An arginine on a strand of the alpha amylase C-terminal domain-containing protein from Salmonella enterica marks the site studied here, meeting a cluster of acidic side chains on an antibody Fv. All structures are computer models, and every effect on binding is predicted from them rather than measured.

Target: SNCIAFSRSGTEENPGCVVVLSNGDDGEKTLLLGDNYANKTWRDFLGNRNEHVVTNDQGEATFFCNAGSVSVWVIEDV

Starting Fv: VH: EVQLQESGAELMKPGASVKISCKATGYTSAHPFTEWIKQRPGHSLEWIGEINTLFGNSYYNEKVKGKVTFTADASSNTAYMQLSSLTSEDSAVYYCARDDKGFIYWGQGTTLTVSS VL: DIELTQSPATLSVTPGDSVSLSCRASQSIQILVHWYQQKSHESPRLLIKYADKLESGIPSRFSGSGSGTDFTLSINSVETEDFGVYFCQQILISPKTFGGGTKLDIK

Binder residues carry H: or L: for the heavy or light chain, and target residues have no prefix. Numbering is sequential along each chain and follows no antibody scheme. The arginine is Arg43, and the site also includes the loop from Phe45 to His52 and an acidic tail with Glu76 and Asp77. Each round edits the template, the best design so far.

## Round 1: CDR-H2

What is the verdict on H:F55I?

Result: Predicted to be neutral. H:Phe55 rests against Phe45 and Leu46, while isoleucine reaches only Leu46. The H:Glu35 salt bridge to Arg43 and the H:Asn52 hydrogen bond to Leu46 also drop out, apparently at little cost. The template is unchanged.

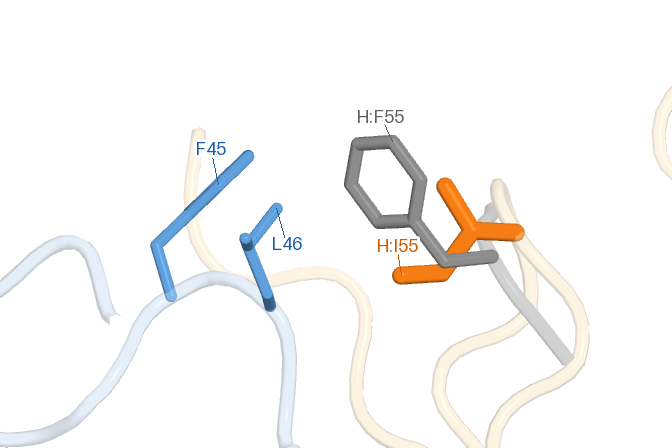
H:F55I beside Phe45 and Leu46, with the old side chain gray, the new one orange and target residues blue. Each close-up shows one of several predicted models, with close polar atoms joined by dashes; only those that persist from model to model count as bonds in the text.

## Round 2: CDR-L3

Is L:S94Y likely to harm binding?

Result: Yes, it is predicted to be harmful. L:Ser94 lies against Asn50, and their backbones share a hydrogen bond. The tyrosine variant cannot be placed reliably, perhaps because a large ring crowds this close approach. Serine stays.

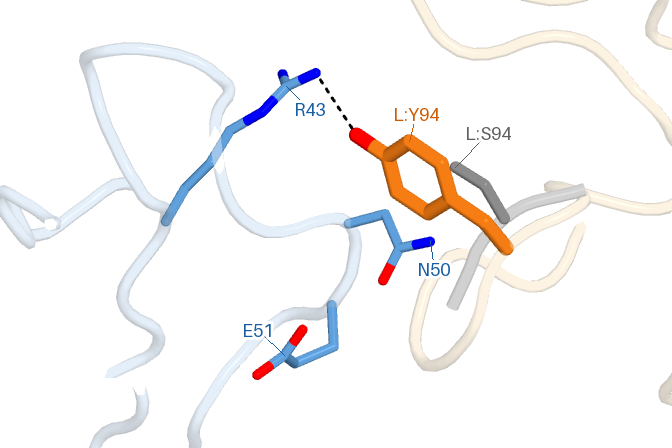
L:S94Y with Arg43, Asn50 and Glu51.

## Round 3: CDR-H1 and CDR-H2

What happens to binding when the Fv carries H:A30S, H:N52L and H:N57M?

Result: Binding is expected to deteriorate sharply. H:Ala30 only grazes Phe45, but H:Asn52 hydrogen-bonds to the backbone of Phe45 and Leu46, and H:Asn57 to Asn48 and the Leu46 backbone. Leucine and methionine side chains cannot make those bonds. That may explain the loss, though the variant has no dependable structure and the edits are not separated. None is kept.

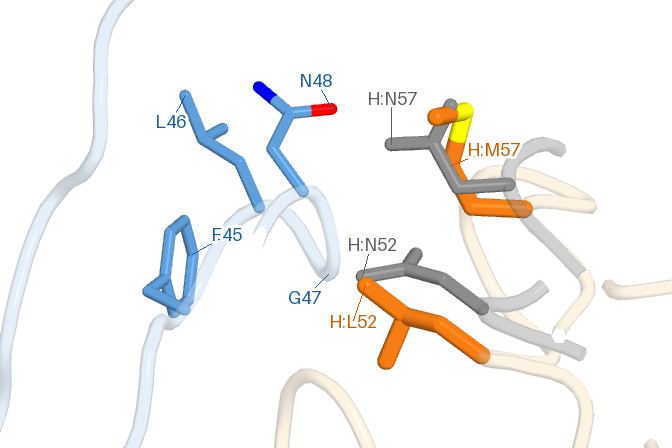
H:N57M and H:N52L beside Phe45, Leu46, Gly47 and Asn48.

## Round 4: CDR-H1, CDR-H2 and CDR-L2

What is the verdict on H:P32A, H:N57M and L:Y50E?

Result: Predicted to be strongly detrimental. In the template, H:Pro32 touches Phe45, H:Asn57 bonds to the target loop, and L:Tyr50 lies against Thr41 and Asp77 while hydrogen-bonding to Glu76. The acidic tail might repel a glutamate there, but the new contacts are uncertain and any of the edits could contribute. The template stands.

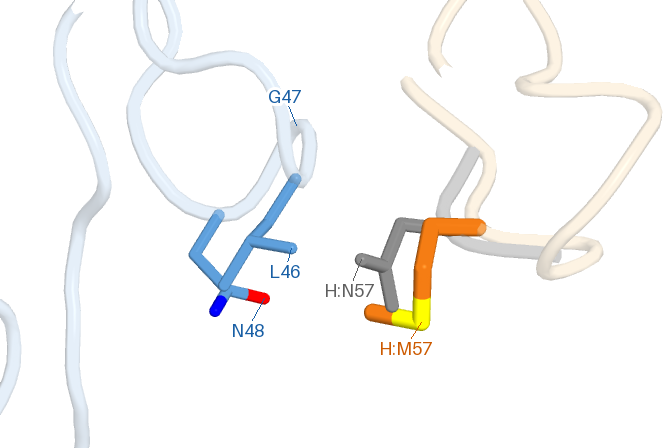
H:N57M near Leu46, Gly47 and Asn48, with the variant laid onto the template's pose.

## Round 5: CDR-H1 and CDR-H2

Are H:F33L, H:N52L and H:F55V likely to harm binding?

Result: Yes, severe harm is predicted. H:Phe33 covers Arg43, Phe45 and Gly47, and H:Phe55 covers Phe45 and Leu46. Shrinking both while removing the H:Asn52 amide plausibly costs packing and hydrogen bonds together, although no trustworthy pose emerges to show it. The edits are dropped.

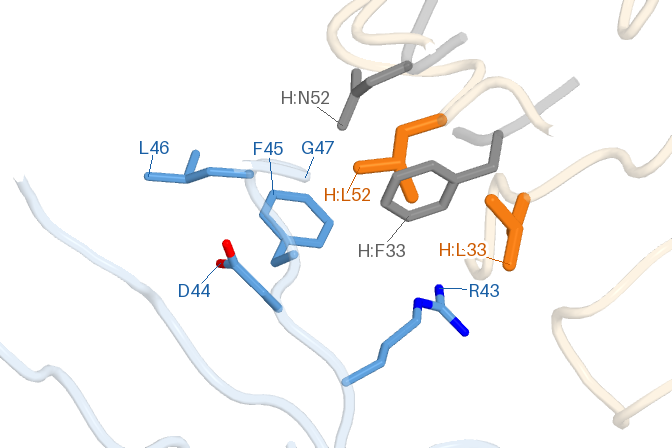
H:N52L and H:F33L beside the target stretch from Arg43 to Gly47.

## Round 6: CDR-L1

What happens to binding with L:L32Y?

Result: Predicted binding falls steeply. L:Leu32 makes a hydrophobic contact with Val54. With tyrosine the Fv finds no clear placement, which suggests that the longer, polar-tipped ring does not fit the space. Leucine remains.

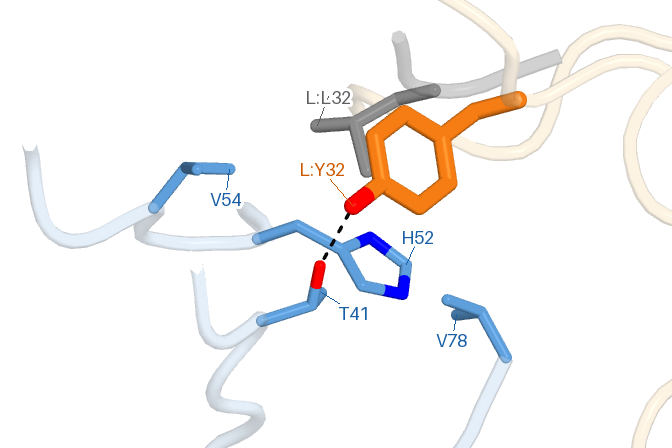
L:L32Y among Thr41, His52, Val54 and Val78.

## Round 7: CDR-L3

What is the verdict on L:L92P?

Result: Predicted to be strongly detrimental. L:Leu92 pairs with His52 through a backbone hydrogen bond. Proline lacks an amide hydrogen and restricts backbone shape, so it may disrupt that pairing, though the variant's structure is too uncertain to tell. The edit is discarded.

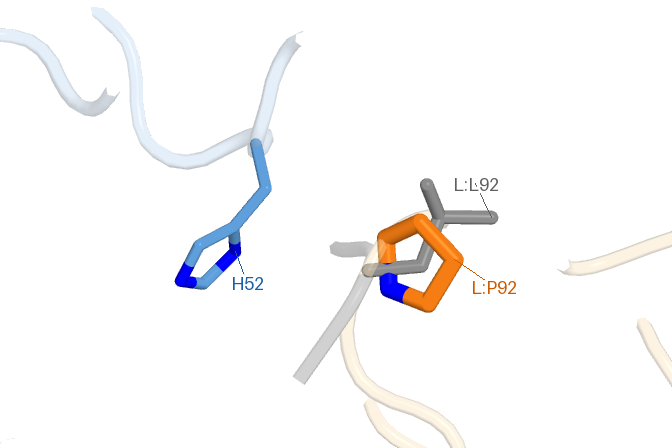
L:L92P next to His52.

## Round 8: CDR-H2

Is H:Y59F likely to harm binding?

Result: No, it is predicted to be beneficial. H:Tyr59 packs only against Asn50, whereas phenylalanine lies along Gly47, Asn48, Arg49 and Asn50. Burying a hydroxyl without a partner is costly, so removing it may let the side chain settle more comfortably on the loop. This design becomes the template.

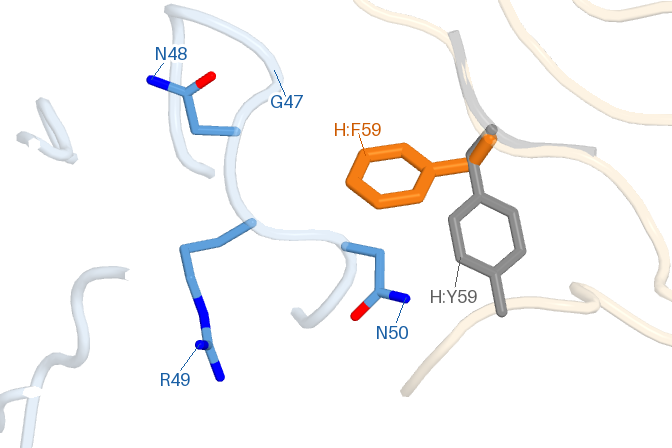
H:Y59F along Gly47, Asn48, Arg49 and Asn50.

## Round 9: CDR-H2

What happens to binding when the Fv carries H:N52R?

Result: Binding is expected to deteriorate. Arginine keeps the asparagine's hydrogen bond to the Phe45 backbone but loses the one to Leu46. H:Pro32 and H:Leu54 also lose contact with Phe45, suggesting that the long side chain pushes its neighbours off the target. Asparagine stays.

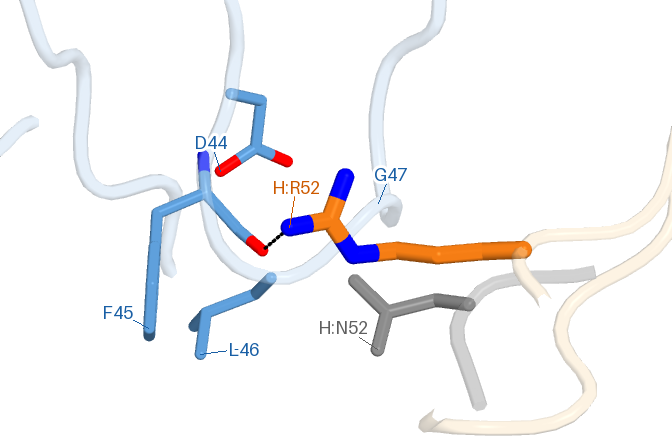
H:N52R with Asp44, Phe45, Leu46 and Gly47.

## Round 10: CDR-L1

What is the verdict on L:L32V?

Result: Predicted to be neutral. In this template L:Leu32 sits against Thr41 and Val54, which the shorter valine hardly reaches. Nearby, L:Leu92 gains packing with His52 and L:Ile93 loses it with Glu51. The position seems to tolerate shrinking far better than the added bulk of round 6. The template keeps leucine.

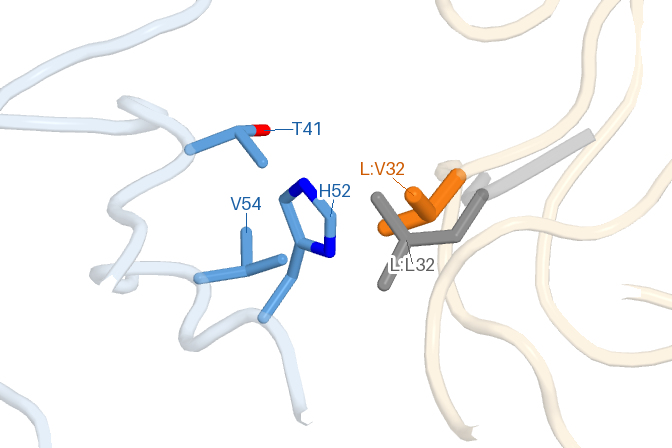
L:L32V near Thr41, His52 and Val54.

## Round 11: CDR-H3, CDR-L1 and CDR-L3

Are H:D99W, L:Q30F and L:L92S likely to harm binding?

Result: Yes, harm is predicted. Tryptophan gives up the H:Asp99 salt bridge to Arg43 and finds no stable contact. L:Phe30 touches Val54 as the glutamine does, while L:Ser92 loses the backbone bond to His52. Packing against Asn50, Glu51 and Glu76 also thins, and new hydrogen bonds from L:Ser94 and L:Lys96 to Asn50 do not compensate. The lost bridge and backbone bond are plausible causes, but neither is isolated. The template stands.

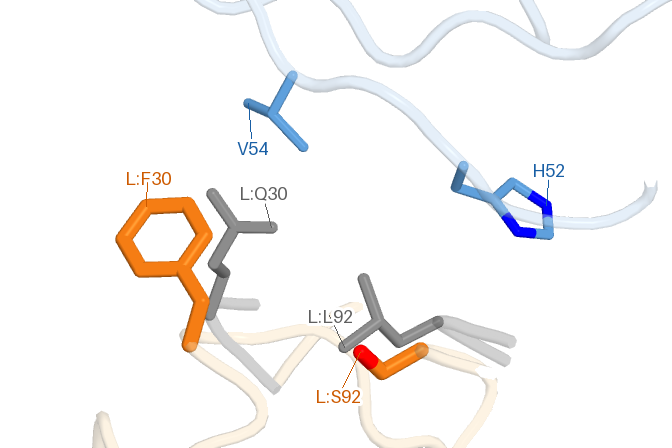
L:L92S and L:Q30F with His52 and Val54.

## Round 12: CDR-H1

What happens to binding with H:P32S?

Result: Binding is expected to stay level. Serine loses the proline's contact with Phae45, but H:His31 takes up packing there and H:Glu50 gains a hydrogen bond to Asn50. These gains may offset the loss of the H:Glu35 salt bridge and of the H:Asn52 bonds to the target backbone. Proline is retained.

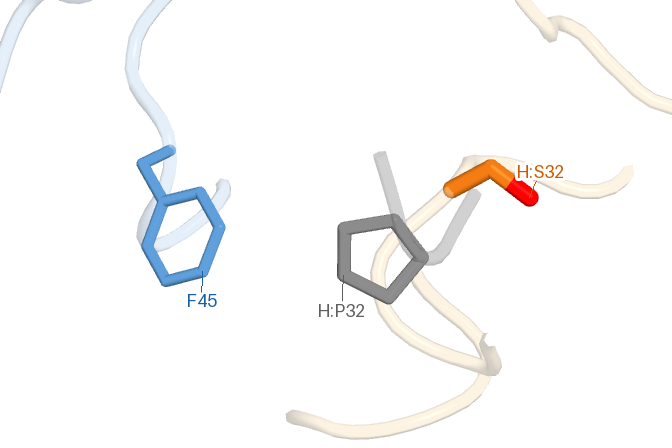
H:P32S beside Phe45.

## Round 13: CDR-H2

What is the verdict on H:N52E?

Result: Predicted to be strongly detrimental. Asparagine can donate hydrogen bonds to the backbone at Phase 45 and Leu46, whereas glutamate is longer, negative and only an acceptor. No reliable complex emerges. Since round 12 loses those bonds harmlessly, size or charge may be the greater problem, which would also fit arginine. The edit is dropped.

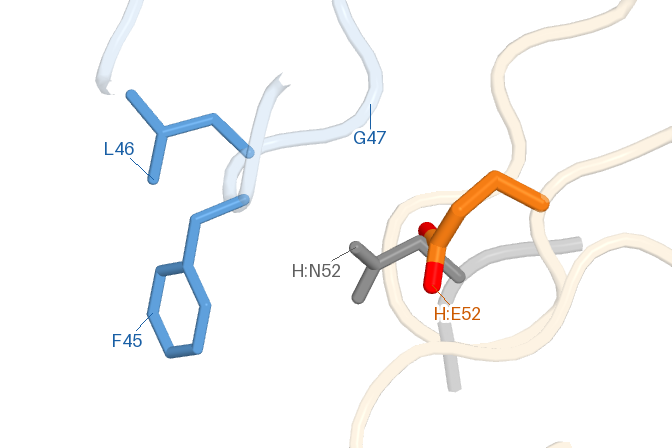
H:N52E with Phe45, Leu46 and Gly47.

## Round 14: CDR-H2

Is H:F59L likely to harm binding?

Result: No, it is predicted to be neutral. Leucine touches only Asn50, giving up Gly47, Asn48 and Arg49, and the H:Glu35 bridge to Arg43 disappears. The contacts do not explain the level outcome. It hints that the gain in round 8 owes more to losing the hydroxyl than to wider packing. Phenylalanine stays.

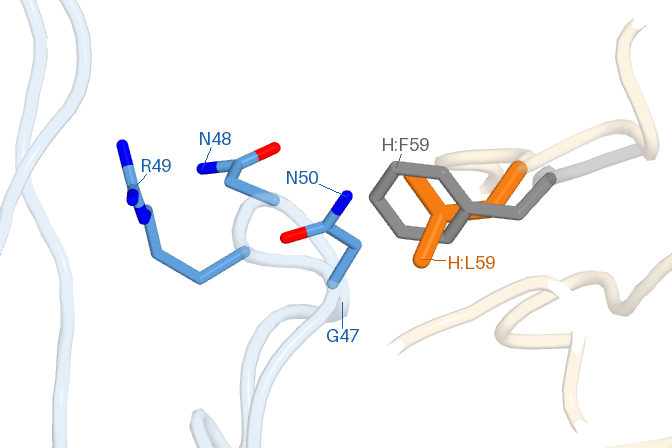
H:F59L along Gly47, Asn48, Arg49 and Asn50.

## Round 15: CDR-L3

What happens to binding when the Fv carries L:K96Y?

Result: Binding is expected to improve. L:Lys96 holds a positive charge close to Arg43. Tyrosine instead hydrogen-bonds to Arg43 and the Asn50 backbone, and packs against Asn50 and His52. L:Ser94 trades packing for a hydrogen bond with Asn50, while H:Phe59 leaves Gly47. Replacing a repulsion with favorable contacts probably accounts for the gain. This design becomes the template.

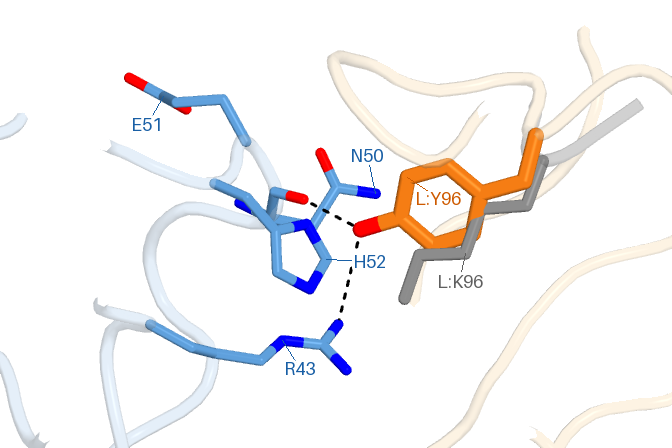
L:K96Y among Arg43, Asn50, Glu51 and His52.

## Round 16: CDR-H3 and CDR-L3

What is the verdict on H:K101L, L:L92I and L:Y96K?

Result: Predicted to be beneficial. H:Lys101 touches only Glu76, whereas leucine packs against Val74 and Glu76 and forms a backbone hydrogen bond with Asp77. That aspartate also gains packing from H:Phe103 and salt bridges from L:Lys49 and L:Lys53. L:Ile92 preserves the backbone bond to His52.

Restoring L:Lys96 sacrifices the tyrosine's contacts and returns a like charge to the neighbourhood of Arg43. Hydrogen bonds from H:Asn52 to Leu46 and from the L:Ser94 side chain to Asn50 also go. Closer engagement of the tail seems to outweigh these losses, though no edit can be credited alone. All are carried forward.

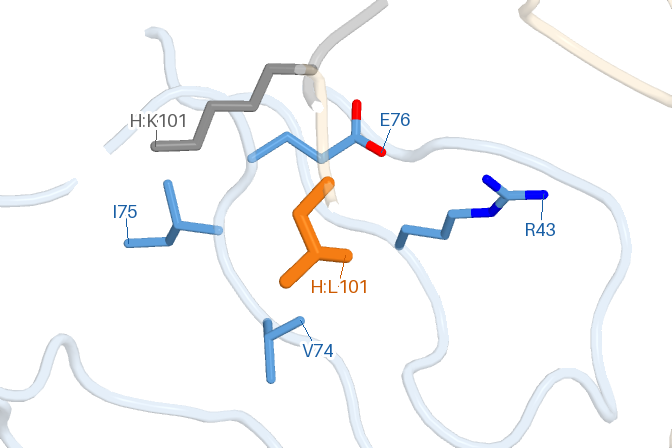
H:K101L with Arg43, Val74, Ile75 and Glu76, the old binder laid onto the new pose.

## What the target wants

The round 16 design is the best overall and is predicted to bind far better than the start. Its net edits are H:Y59F, H:K101L and L:L92I.

Final Fv: VH: EVQLQESGAELMKPGASVKISCKATGYTSAHPFTEWIKQRPGHSLEWIGEINTLFGNSFYNEKVKGKVTFTADASSNTAYMQLSSLTSEDSAVYYCARDDLGFIYWGQGTTLTVSS VL: DIELTQSPATLSVTPGDSVSLSCRASQSIQILVHWYQQKSHESPRLLIKYADKLESGIPSRFSGSGSGTDFTLSINSVETEDFGVYFCQQIIISPKTFGGGTKLDIK

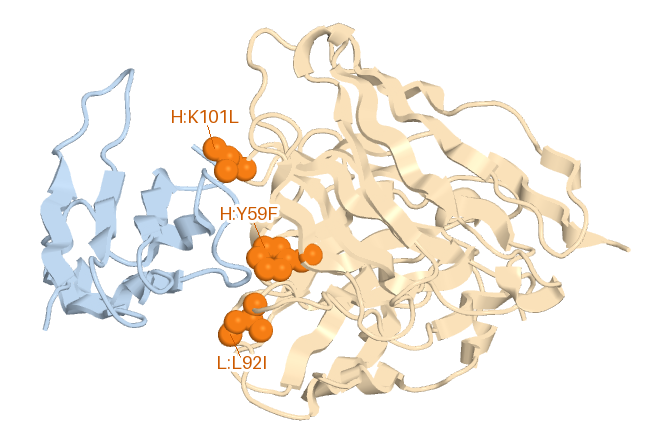
The final complex, with the target pale blue, the binder pale orange and side chains that differ from the start as orange spheres.

The predictions favor designs that surround Arg43 with the acids H:Glu35, H:Glu50 and H:Asp99 and the ring of H:Phe33. At L:96, tyrosine beats lysine as a lone edit, but it is untested alongside H:Leu101 and L:Ile92.

Along the target loop, they favor compact amides at H:52 and H:57, nonpolar side chains at H:55 and H:59, and backbone pairing of L:92 with His52 and L:Ser94 with Asn50. Beside Val54, L:32 does best with a modest aliphatic side chain. At the tail, the favored arrangement sets H:Leu101 against Val74, L:Tyr50 against Glu76, and H:Phe103, L:Lys49 and L:Lys53 around Asp77.

They argue against long charged residues at H:52, tyrosine at L:32 or L:94, and proline at L:92. Combined edits that remove the CDR-H2 amides or H:Asp99 also fare poorly.